Mutations in an antibody Fv against a DUF982 domain-containing protein

Target, a DUF982 domain-containing protein from Hyphomicrobiales: MSERTFEIPVFVRAAEGLIQEIACLEDACDFLDEWPKHRRGVIYETAKRACHRAFDGLMTLKAARDAFAGFARSARILEDVSTAVPWVAGKAGETGGVAA

Starting Fv: VH: EVQLVQSGAEVKKPGSSVKVSCKASGGSFSRYLYSWVRQAPGQGLEWMGVINPIKGITNYAQKFQGRVTITADESTSTAYMELSSLRSEDTAVYYCARADVNSGVLESWGQGTLVTVSS VL: NFMLTQPHSVSESPGKTVTISCTRSSGEIRLHRFQWYQQRPGSAPTTVIYENNKRPSGVPDRFSGSIDSSSNSASLTISGLKTEDEADYYCQSFHRSRLLFVFGGGTKLTVL

The two are predicted to dock like this:
Amino acid sequence: MSERTFEIPVFVRAAEGLIQEIACLEDACDFLDEWPKHRRGVIYETAKRACHRAFDGLMTLKAARDAFAGFARSARILEDVSTAVPWVAGKAGETGGVAA
Amino acid sequence: EVQLVQSGAEVKKPGSSVKVSCKASGGSFSRYLYSWVRQAPGQGLEWMGVINPIKGITNYAQKFQGRVTITADESTSTAYMELSSLRSEDTAVYYCARADVNSGVLESWGQGTLVTVSS
Amino acid sequence: NFMLTQPHSVSESPGKTVTISCTRSSGEIRLHRFQWYQQRPGSAPTTVIYENNKRPSGVPDRFSGSIDSSSNSASLTISGLKTEDEADYYCQSFHRSRLLFVFGGGTKLTVL
């Protein structure tokens, strides 16, 4: 278990409906690093700053997680985490989440 | 304490397929990721793909997408890698390695399986 | 995807200290976890550093790992260099949510 694990993961839809589980700050930073540069607006920068501040202990993990979820919502890639997702590998191809 | 024992060396013709096995001893097979990494003579390590046995989820390096299939059999604690449409440049030592699900560290490596592709 | 770049080779005399770098092409290096593997000729790789700076049981404390934000690189440092340290060294990072493993190109360490 990572010391930077979110209490509640954020699930995002990547290319072609593949679902990725963002379960920690490292996952969030990986995702943000791969986000297209031309789509990096103010909400993206806010989420990136929040994750960096949480990594430095200047912001809670929950606040960073919520900022990332806000970015994901703004980018229209946020997925509902509640009941459907234990098999979040999409039909377009299997990509992994973390084994719970 | 855990050992990964791979199947023996193989000689294959171009266009054929090879399936390498990787048997894990020491229990807890499904709690880890099983990654496959190859190394051509004189070259570096090249990641091919991985399986999470519990979830049955795989991911493959783009270079091998469509040619590689990685599977796992919990009942025998064995992971498999099958590479099809073999070419001479697929000649390499193929390693399986057990990875921690969080950090991705490849904690244990098999002994390697030499696959030679020649006509 | 990101790339990890290592020098092709490094060399140093016994008893001295050598540092092998691993540069990440994008993203801040301090936000990612890095592993280092040693591979002697004819053998499978073995882990010498994991999670940036941790040593597995049995790895001597003269092996250490570090991160440098200014150069955006991870480093493996081997002090008190011994001839048995002559090997290839690979850095590796893991993209967990995509189950993606990325290796550096490897560095051949020669002990002269």
């Amino acid at each position: 278990m990572s010391e930077r694990t979110f209490e509640i993961p954020v699930f995002v839809r990547a290319a072609e409906g593949l679902i990725q589980e963002i379960a920690c700050l490292e996952d969030a930073c990986d995702f943000l690093d791969e986000w297209p540069k031309h789509r990096r607006g103010v909400i993206y920068e806010t989420a990136k700053r929040a994750c960096h501040r949480a990594f430095d202990g200047l912001m809670t993990l929950k606040a960073a997680r919520d900022a990332f979820a806000g970015f994901a919502r703004s980018a229209r890639i946020l997925e509902d985490v509640s009941t459907a997702v234990p098999w979040v590998a999409g039909k377009a191809g299997e990509t992994g989440g973390v084994a719970a | 304490e855990v050992q990964l024992v791979q199947s023996g060396a193989e000689v294959k013709k171009p266009g054929s397929s090879v399936k390498v096995s990787c048997k894990a001893s020491g229990g807890s097979f499904s709690r880890y990721l099983y990654s496959w990494v190859r190394q051509a003579p004189g070259q570096g390590l090249e990641w091919m793909g991985v399986i999470n046995p519990i979830k049955g989820i795989t991911n493959y390096a783009q270079k091998f997408q469509g040619r590689v299939t990685i599977t796992a059999d919990e009942s025998t604690s064995t992971a498999y890698m099958e590479l099809s449409s073999l070419r001479s440049e697929d000649t390499a030592v193929y390693y399986c390695a057990r990875a921690d699900v969080n950090s991705g560290v490849l904690e244990s490596w098999g002994q390697g399986t030499l696959v030679t592709v020649s006509s | 995807n990101f790339m990890l770049t290592q020098p092709h080779s490094v060399s140093e005399s016994p008893g001295k200290t050598v540092t092998i770098s691993c540069t990440r092409s994008s993203g801040e290096i301090r936000l990612h976890r890095f592993q280092w593997y040693q591979q002697r000729p004819g053998s499978a790789p073995t882990t010498v550093i994991y999670e940036n700076n941790k040593r597995p049981s049995g790895v001597p404390d003269r092996f250490s790992g570090s991160i440098d934000s200014s150069s955006n690189s991870a480093s493996l440092t081997i002090s008190g260099l011994k001839t048995e340290d002559e090997a290839d060294y690979y850095c590796q990072s893991f993209h967990r949510s995509r189950l993606l493993f990325v290796f550096g190109g490897g560095t051949k360490l020669t002990v002269l």

The site centred on an acidic helical stretch of the target carrying Glu26, Asp27, Asp30, Asp33 and Glu34. Cys29, His52 and Phe55 formed a less polar patch, with Asp56 nearby, and a strand contributed Gln20, Glu21 and Ile22. The starting Fv engaged this surface mainly through CDR-L1 and CDR-L3. Binder residues are labelled heavy or light, and all others belong to the target. Numbering runs sequentially along each chain and follows no antibody scheme. All structures and binding effects were computed, not measured.

Trial 1 applied light L31I to the starting design, which served as the current lead. Light Leu31, in CDR-L1, rested against Cys29, His52 and Phe55. The mutant was predicted to bind about as well as before and was not kept. Isoleucine still reached Cys29 and Phe55 but not His52. As the pose shifted, light Glu28 gained a hydrogen bond to His52, while light Arg24 and light His32 lost their bonds to Asp33. The patch apparently tolerated either aliphatic shape.

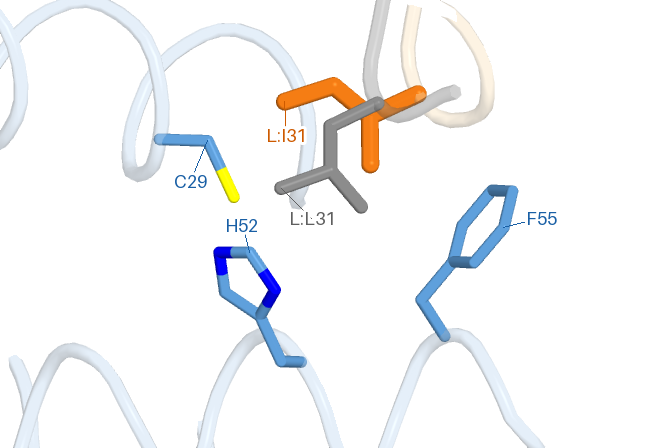
Light L31I beside target Cys29, His52 and Phe55, with the old side chain in gray, the new one in orange and target residues in blue. In every panel, a dashed line is a polar contact in that particular model; a bond that most other predictions lack is treated as absent in the text.

Trial 2 made light L31F, exchanging the same leucine on the same patch for an aromatic residue. The result was improved predicted binding, and this design became the current lead. Phenylalanine kept contact with Cys29, His52 and Phe55, although the binder moved and light Glu28 came away from His52. Since the partners at this position were unchanged, the gain probably reflected fit: a broad ring can cover more of a surface made of sulfur and aromatic side chains.

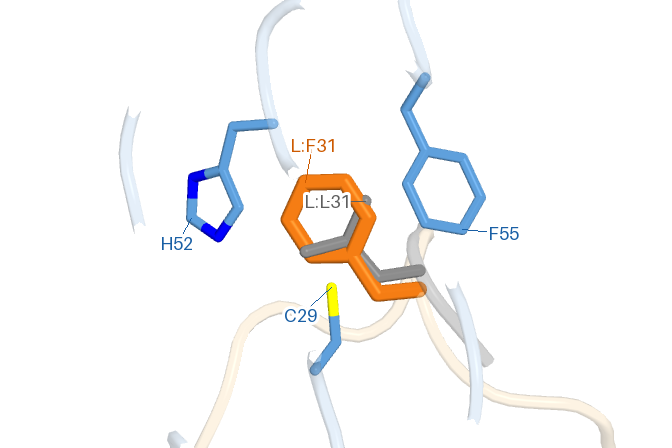
Light L31F with target Cys29, His52 and Phe55.

Trial 3 tested light F94N in CDR-L3, where the phenylalanine only grazed Asp30. This mutation left modelled binding essentially alone and was dropped. The pose shifted, but asparagine was just as marginal a neighbour of Asp30, suggesting that this side chain contributed little to the interface directly.

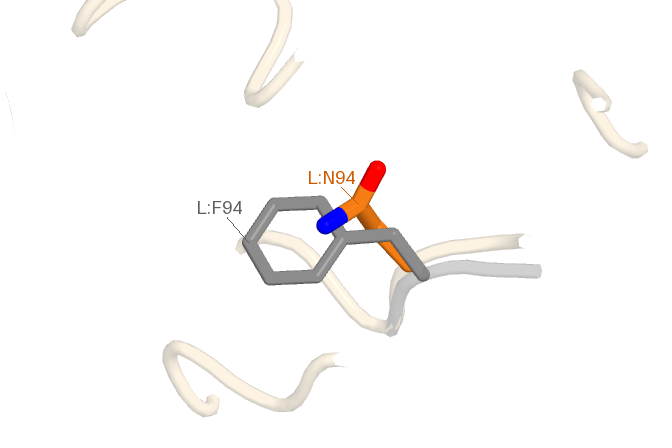
Light F94N, with no target residue near enough to be drawn.

Trial 4 introduced light R33F in CDR-L1, replacing an arginine in slight contact with Glu26. The predicted effect on binding was strongly detrimental, and the mutation was discarded. The mutant could not be placed reliably on the target, so there were no new contacts to interpret. A positive charge near this acidic surface may have mattered more than the slight contact implied, or the arginine may have supported the loop's shape.

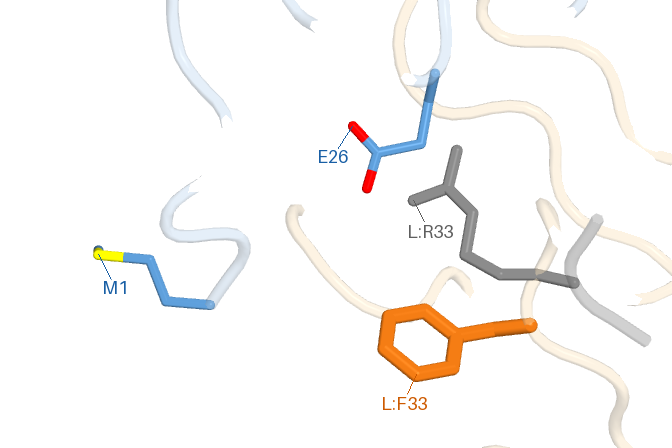
Light R33F with target Met1 and Glu26.

Trial 5 made light R30K at a CDR-L1 arginine that formed a salt bridge with Asp56. Against the current lead, computed binding was worse, so arginine stayed. Lysine preserved the salt bridge and also lay against Phe55, so the contacts did not explain the loss. Arginine's broad guanidinium group may pair with this carboxylate better than a single amine does.

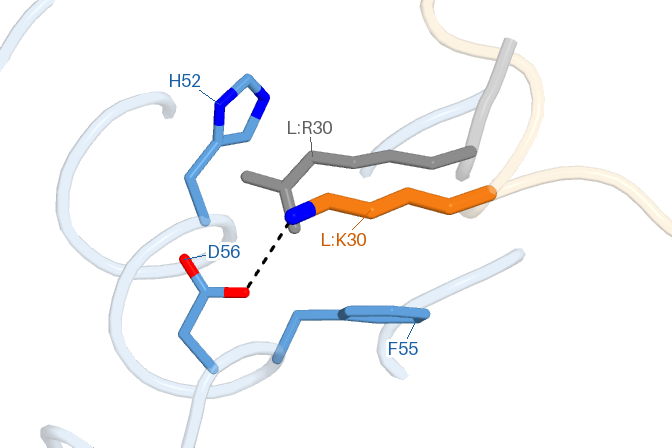
Light R30K with target His52, Phe55 and Asp56.

Trial 6 tested heavy I57V in CDR-H2, where isoleucine touched Gly96 near the target's C terminus. Introducing valine left predicted affinity about the same, and it was not retained. In the shifted pose, the shorter side chain had no consistent partner, which suggested that the Gly96 contact was worth little.

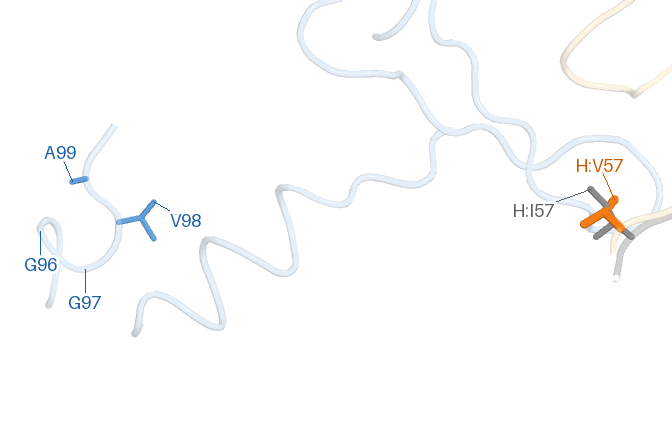
Heavy I57V with target Gly96, Gly97, Val98 and Ala99.

Trial 7 made light F31N, putting a small polar residue where the ring met Cys29, His52 and Phe55. The mutant was predicted to bind the target less well, and phenylalanine stayed. Asparagine hydrogen-bonded to Asp33 and His52 in a rearranged interface. Among other changes, light Glu28 gained a salt bridge with Lys48 and light Ser97 lost its hold on Gln20. The new polar bonds apparently could not make up for the lost nonpolar contact with Cys29 and Phe55.

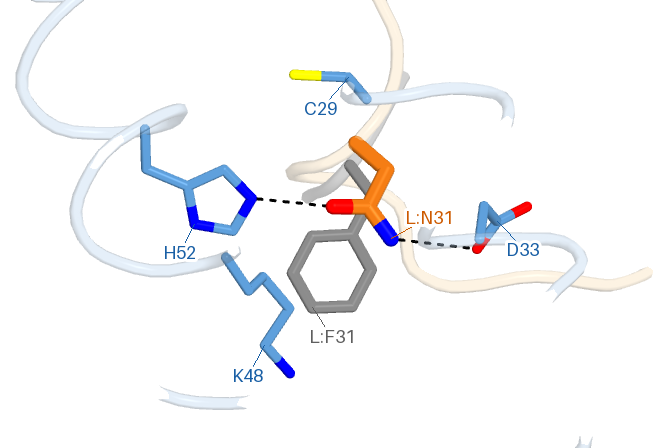
Light F31N with target Cys29, Asp33, Lys48 and His52, the old binder superimposed on the new pose.

Trial 8 applied heavy I57L to the isoleucine beside Gly96. Predicted binding was essentially unaffected, and the current lead stood. The pose moved and leucine touched Val98 instead. Together with the valine result, this suggested that the target's C-terminal tail had little preference among these aliphatic side chains.

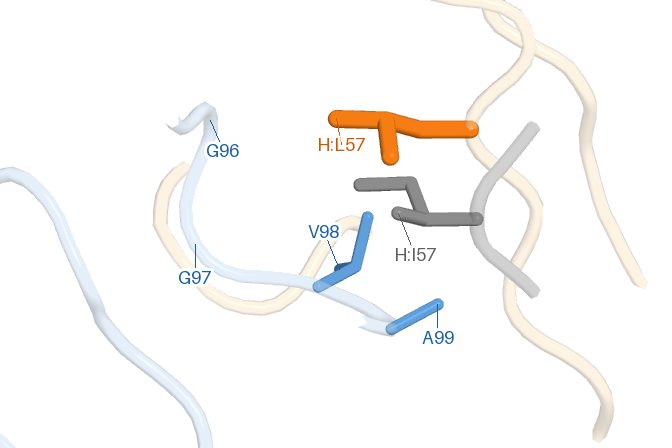
Heavy I57L with target Gly96, Gly97, Val98 and Ala99.

Trial 9 tested light H32Q in CDR-L1. The histidine lay against Asp30 and hydrogen-bonded to both Asp30 and Asp33. The mutation made little difference to modelled binding and was not carried forward. Glutamine kept only the hydrogen bond to Asp30, while light Glu28 picked up a backbone hydrogen bond with Asp33 in the shifted pose. That exchange may have offset what was lost.

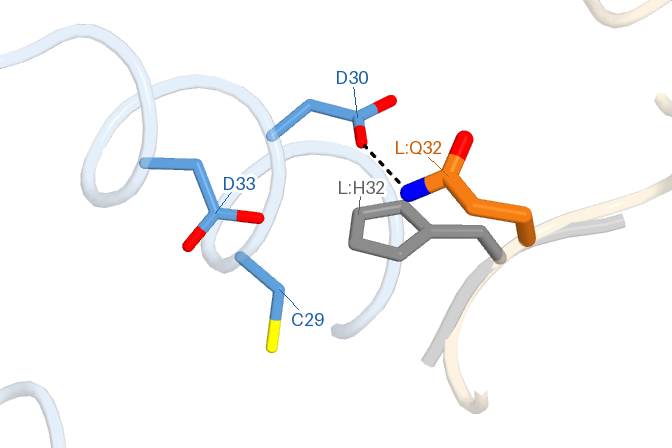
Light H32Q with target Cys29, Asp30 and Asp33.

Trial 10 made light H95Q in CDR-L3, where histidine contacted Asp30 and hydrogen-bonded to Glu34. The predicted effect was favorable, and the mutation joined light L31F in the current lead. Glutamine made the same kinds of contact with the same residues. With a shift in pose, the framework residue light Asn1 gained a backbone hydrogen bond with Glu34, and light Ser97 lost its hydrogen bond to Gln20. These contacts gave no clear reason for the gain, though a flexible amide may have let the loop settle better against the helix.

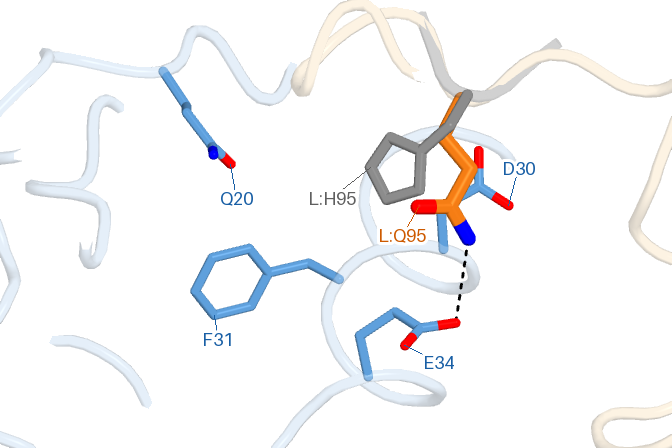
Light H95Q with target Gln20, Asp30, Phe31 and Glu34.

Trial 11 introduced light R96E, reversing the charge of a CDR-L3 arginine paired with Asp27. Compared with the current lead, predicted binding was far worse, and the mutation was rejected. No reliable model of the complex emerged. The likely cause was electrostatic, since glutamate would both remove the salt bridge and bring a negative charge up to an acidic surface.

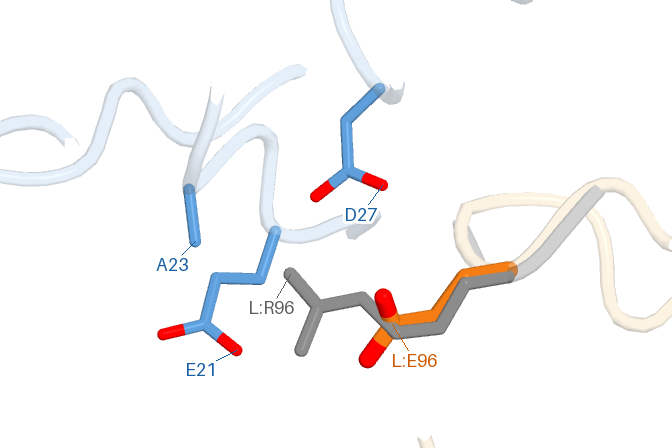
Light R96E with target Glu21, Ala23 and Asp27, the variant superimposed on the earlier design's pose.

Trial 12 made light R96H at the same partner of Asp27. Introducing histidine decreased predicted affinity, so arginine was retained. Histidine touched Asp27 and hydrogen-bonded to it. The pose shifted, bringing light Ser97 against Asp27 and heavy Lys55 into a salt bridge with Glu21. The series suggested that charge mattered here: positive arginine fared best, mostly neutral histidine worse, and negative glutamate far worse.

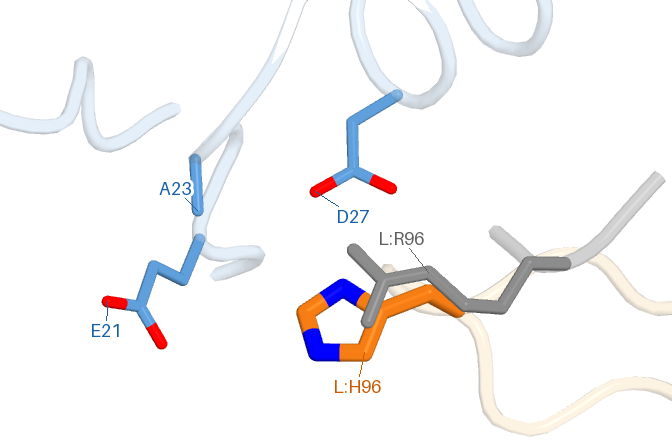
Light R96H with target Glu21, Ala23 and Asp27.

Trial 13 tested light S97F in CDR-L3. In the current lead, this serine only brushed Gln20, Glu21, Ile22 and Asp27. The mutant was computed to bind more weakly and was set aside. The ring made contact with Ala14, Gln20, Ile22 and the target's own Phe31, but the binder shifted. Light Gln95 traded its packing against Asp30 for packing against Glu34, and light Asn1 lost its bond to Glu34. Making room for the ring may have cost more than the added contacts returned.

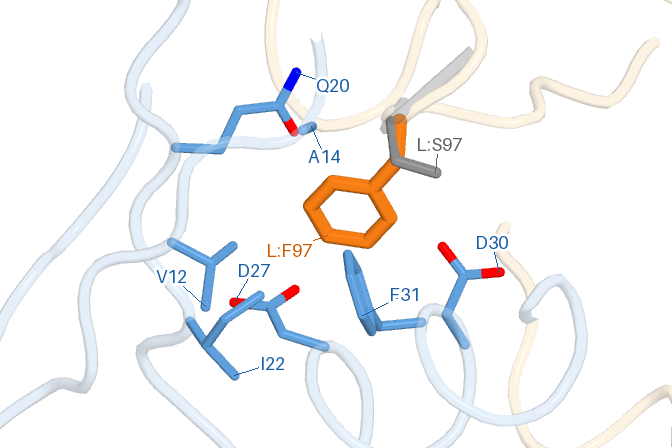
Light S97F with target residues including Ala14, Gln20, Ile22 and Phe31, the old binder superimposed on the new pose.

Trial 14 made light Q95R, replacing the glutamine that touched Asp30 and hydrogen-bonded to Glu34. The outcome was poorer predicted binding, and glutamine stayed. Arginine formed salt bridges with both acids and a hydrogen bond to the Asp30 backbone, and heavy Lys55 paired with Glu21. These contacts did not account for the loss. One possibility is that confining a long charged side chain and stripping away its water outweighed the new bonds.

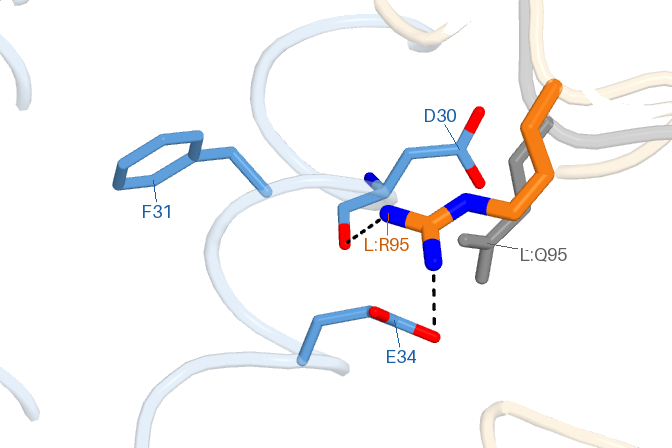
Light Q95R with target Asp30, Phe31 and Glu34.

Trial 15 applied light H32Y to the histidine that hydrogen-bonded to Asp30 and Asp33. This mutation worsened modelled binding and was not kept. Tyrosine still lay against Asp30 but hydrogen-bonded only to Asp33, while light Arg24 gained a salt bridge with Asp30. Since glutamine had kept the hydrogen bond to Asp30 and was tolerated, that bond may be the more valuable one, although tyrosine's bulk could also explain the difference.

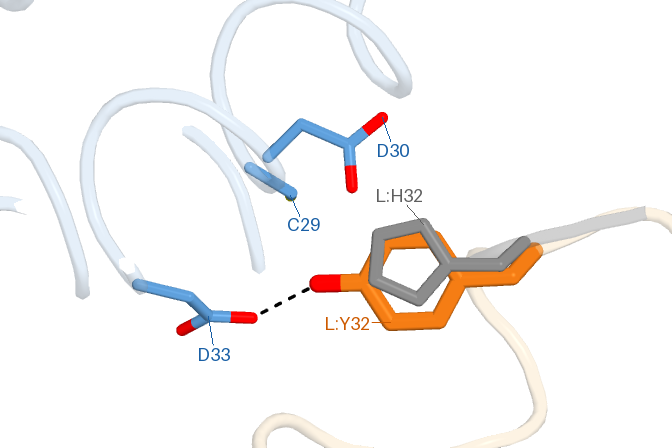
Light H32Y with target Cys29, Asp30 and Asp33, the old binder superimposed on the new pose.

Trial 16 made light S97A, removing the hydroxyl from the serine that sat loosely by Gln20, Glu21, Ile22 and Asp27. The effect on predicted binding was favorable, and the mutation was added to the current lead. Alanine settled against Gln20, and heavy Lys55 formed a salt bridge with Glu21 as the pose adjusted. That bridge had also appeared with light R96H and light Q95R, so it did not guarantee a gain. A methyl group probably suited this space better than either a hydroxyl without a target partner or a large ring.

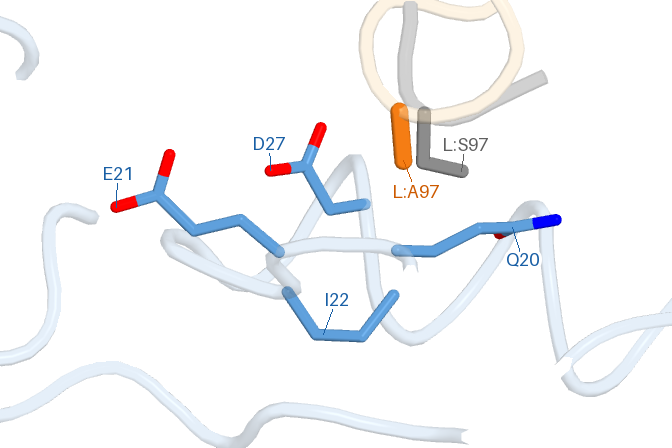
Light S97A with target Gln20, Glu21, Ile22 and Asp27.

Trial 17 tested light A97G, taking away the methyl group next to Gln20. Introducing glycine lowered predicted affinity, and alanine was retained. Glycine made only glancing contact with Gln20, Glu21 and Asp27. The shifted pose lost both the salt bridge from heavy Lys55 to Glu21 and the hydrogen bond from light Gln95 to Glu34. Alanine may have steadied the loop as well as filling the space.

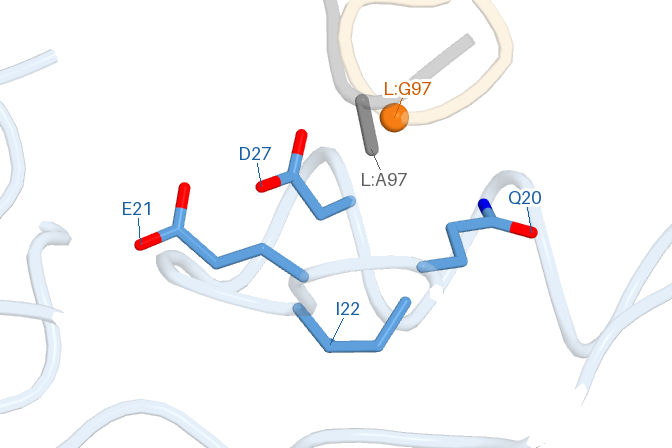
Light A97G with target Gln20, Glu21, Ile22 and Asp27.

The best design overall came from trial 16 and carried light L31F/H95Q/S97A. It was predicted to bind far better than the starting Fv, with moderate confidence in the modelled interface.

Final Fv: VH: EVQLVQSGAEVKKPGSSVKVSCKASGGSFSRYLYSWVRQAPGQGLEWMGVINPIKGITNYAQKFQGRVTITADESTSTAYMELSSLRSEDTAVYYCARADVNSGVLESWGQGTLVTVSS VL: NFMLTQPHSVSESPGKTVTISCTRSSGEIRFHRFQWYQQRPGSAPTTVIYENNKRPSGVPDRFSGSIDSSSNSASLTISGLKTEDEADYYCQSFQRARLLFVFGGGTKLTVL

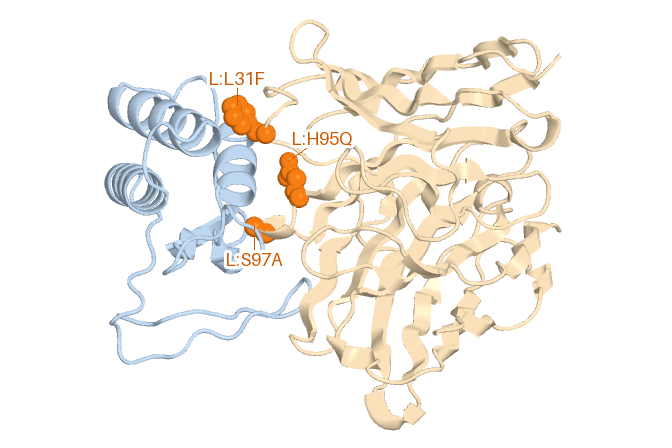
The final complex, with the target in pale blue, the binder in pale orange and the side chains of light L31F/H95Q/S97A as orange spheres.

For this target, the predictions favored an interface carried by the light chain, with arginines around the acidic surface. Light Arg96 paired with Asp27, light Arg30 with Asp56 and, in the final model, light Arg33 with Glu26 despite the nearby positive charge of Arg4. They also favored an aromatic ring at light 31 against Cys29, His52 and Phe55, histidine or glutamine at light 32 to hydrogen-bond with Asp30, a neutral amide at light 95 by Asp30 and Glu34, and a small nonpolar side chain at light 97 against Gln20. Light Arg24 and heavy Lys55 added salt bridges but were never mutated, and the changes tried at light 94 and heavy 57 mattered little.

The predictions most strongly disfavored an acid at light 96 and phenylalanine at light 33. They also went against histidine at light 96, lysine at light 30, asparagine at light 31, tyrosine at light 32, and either phenylalanine or glycine at light 97. Arginine at light 95 showed that, even on this acidic site, extra positive charge and new salt bridges could come with weaker predicted binding.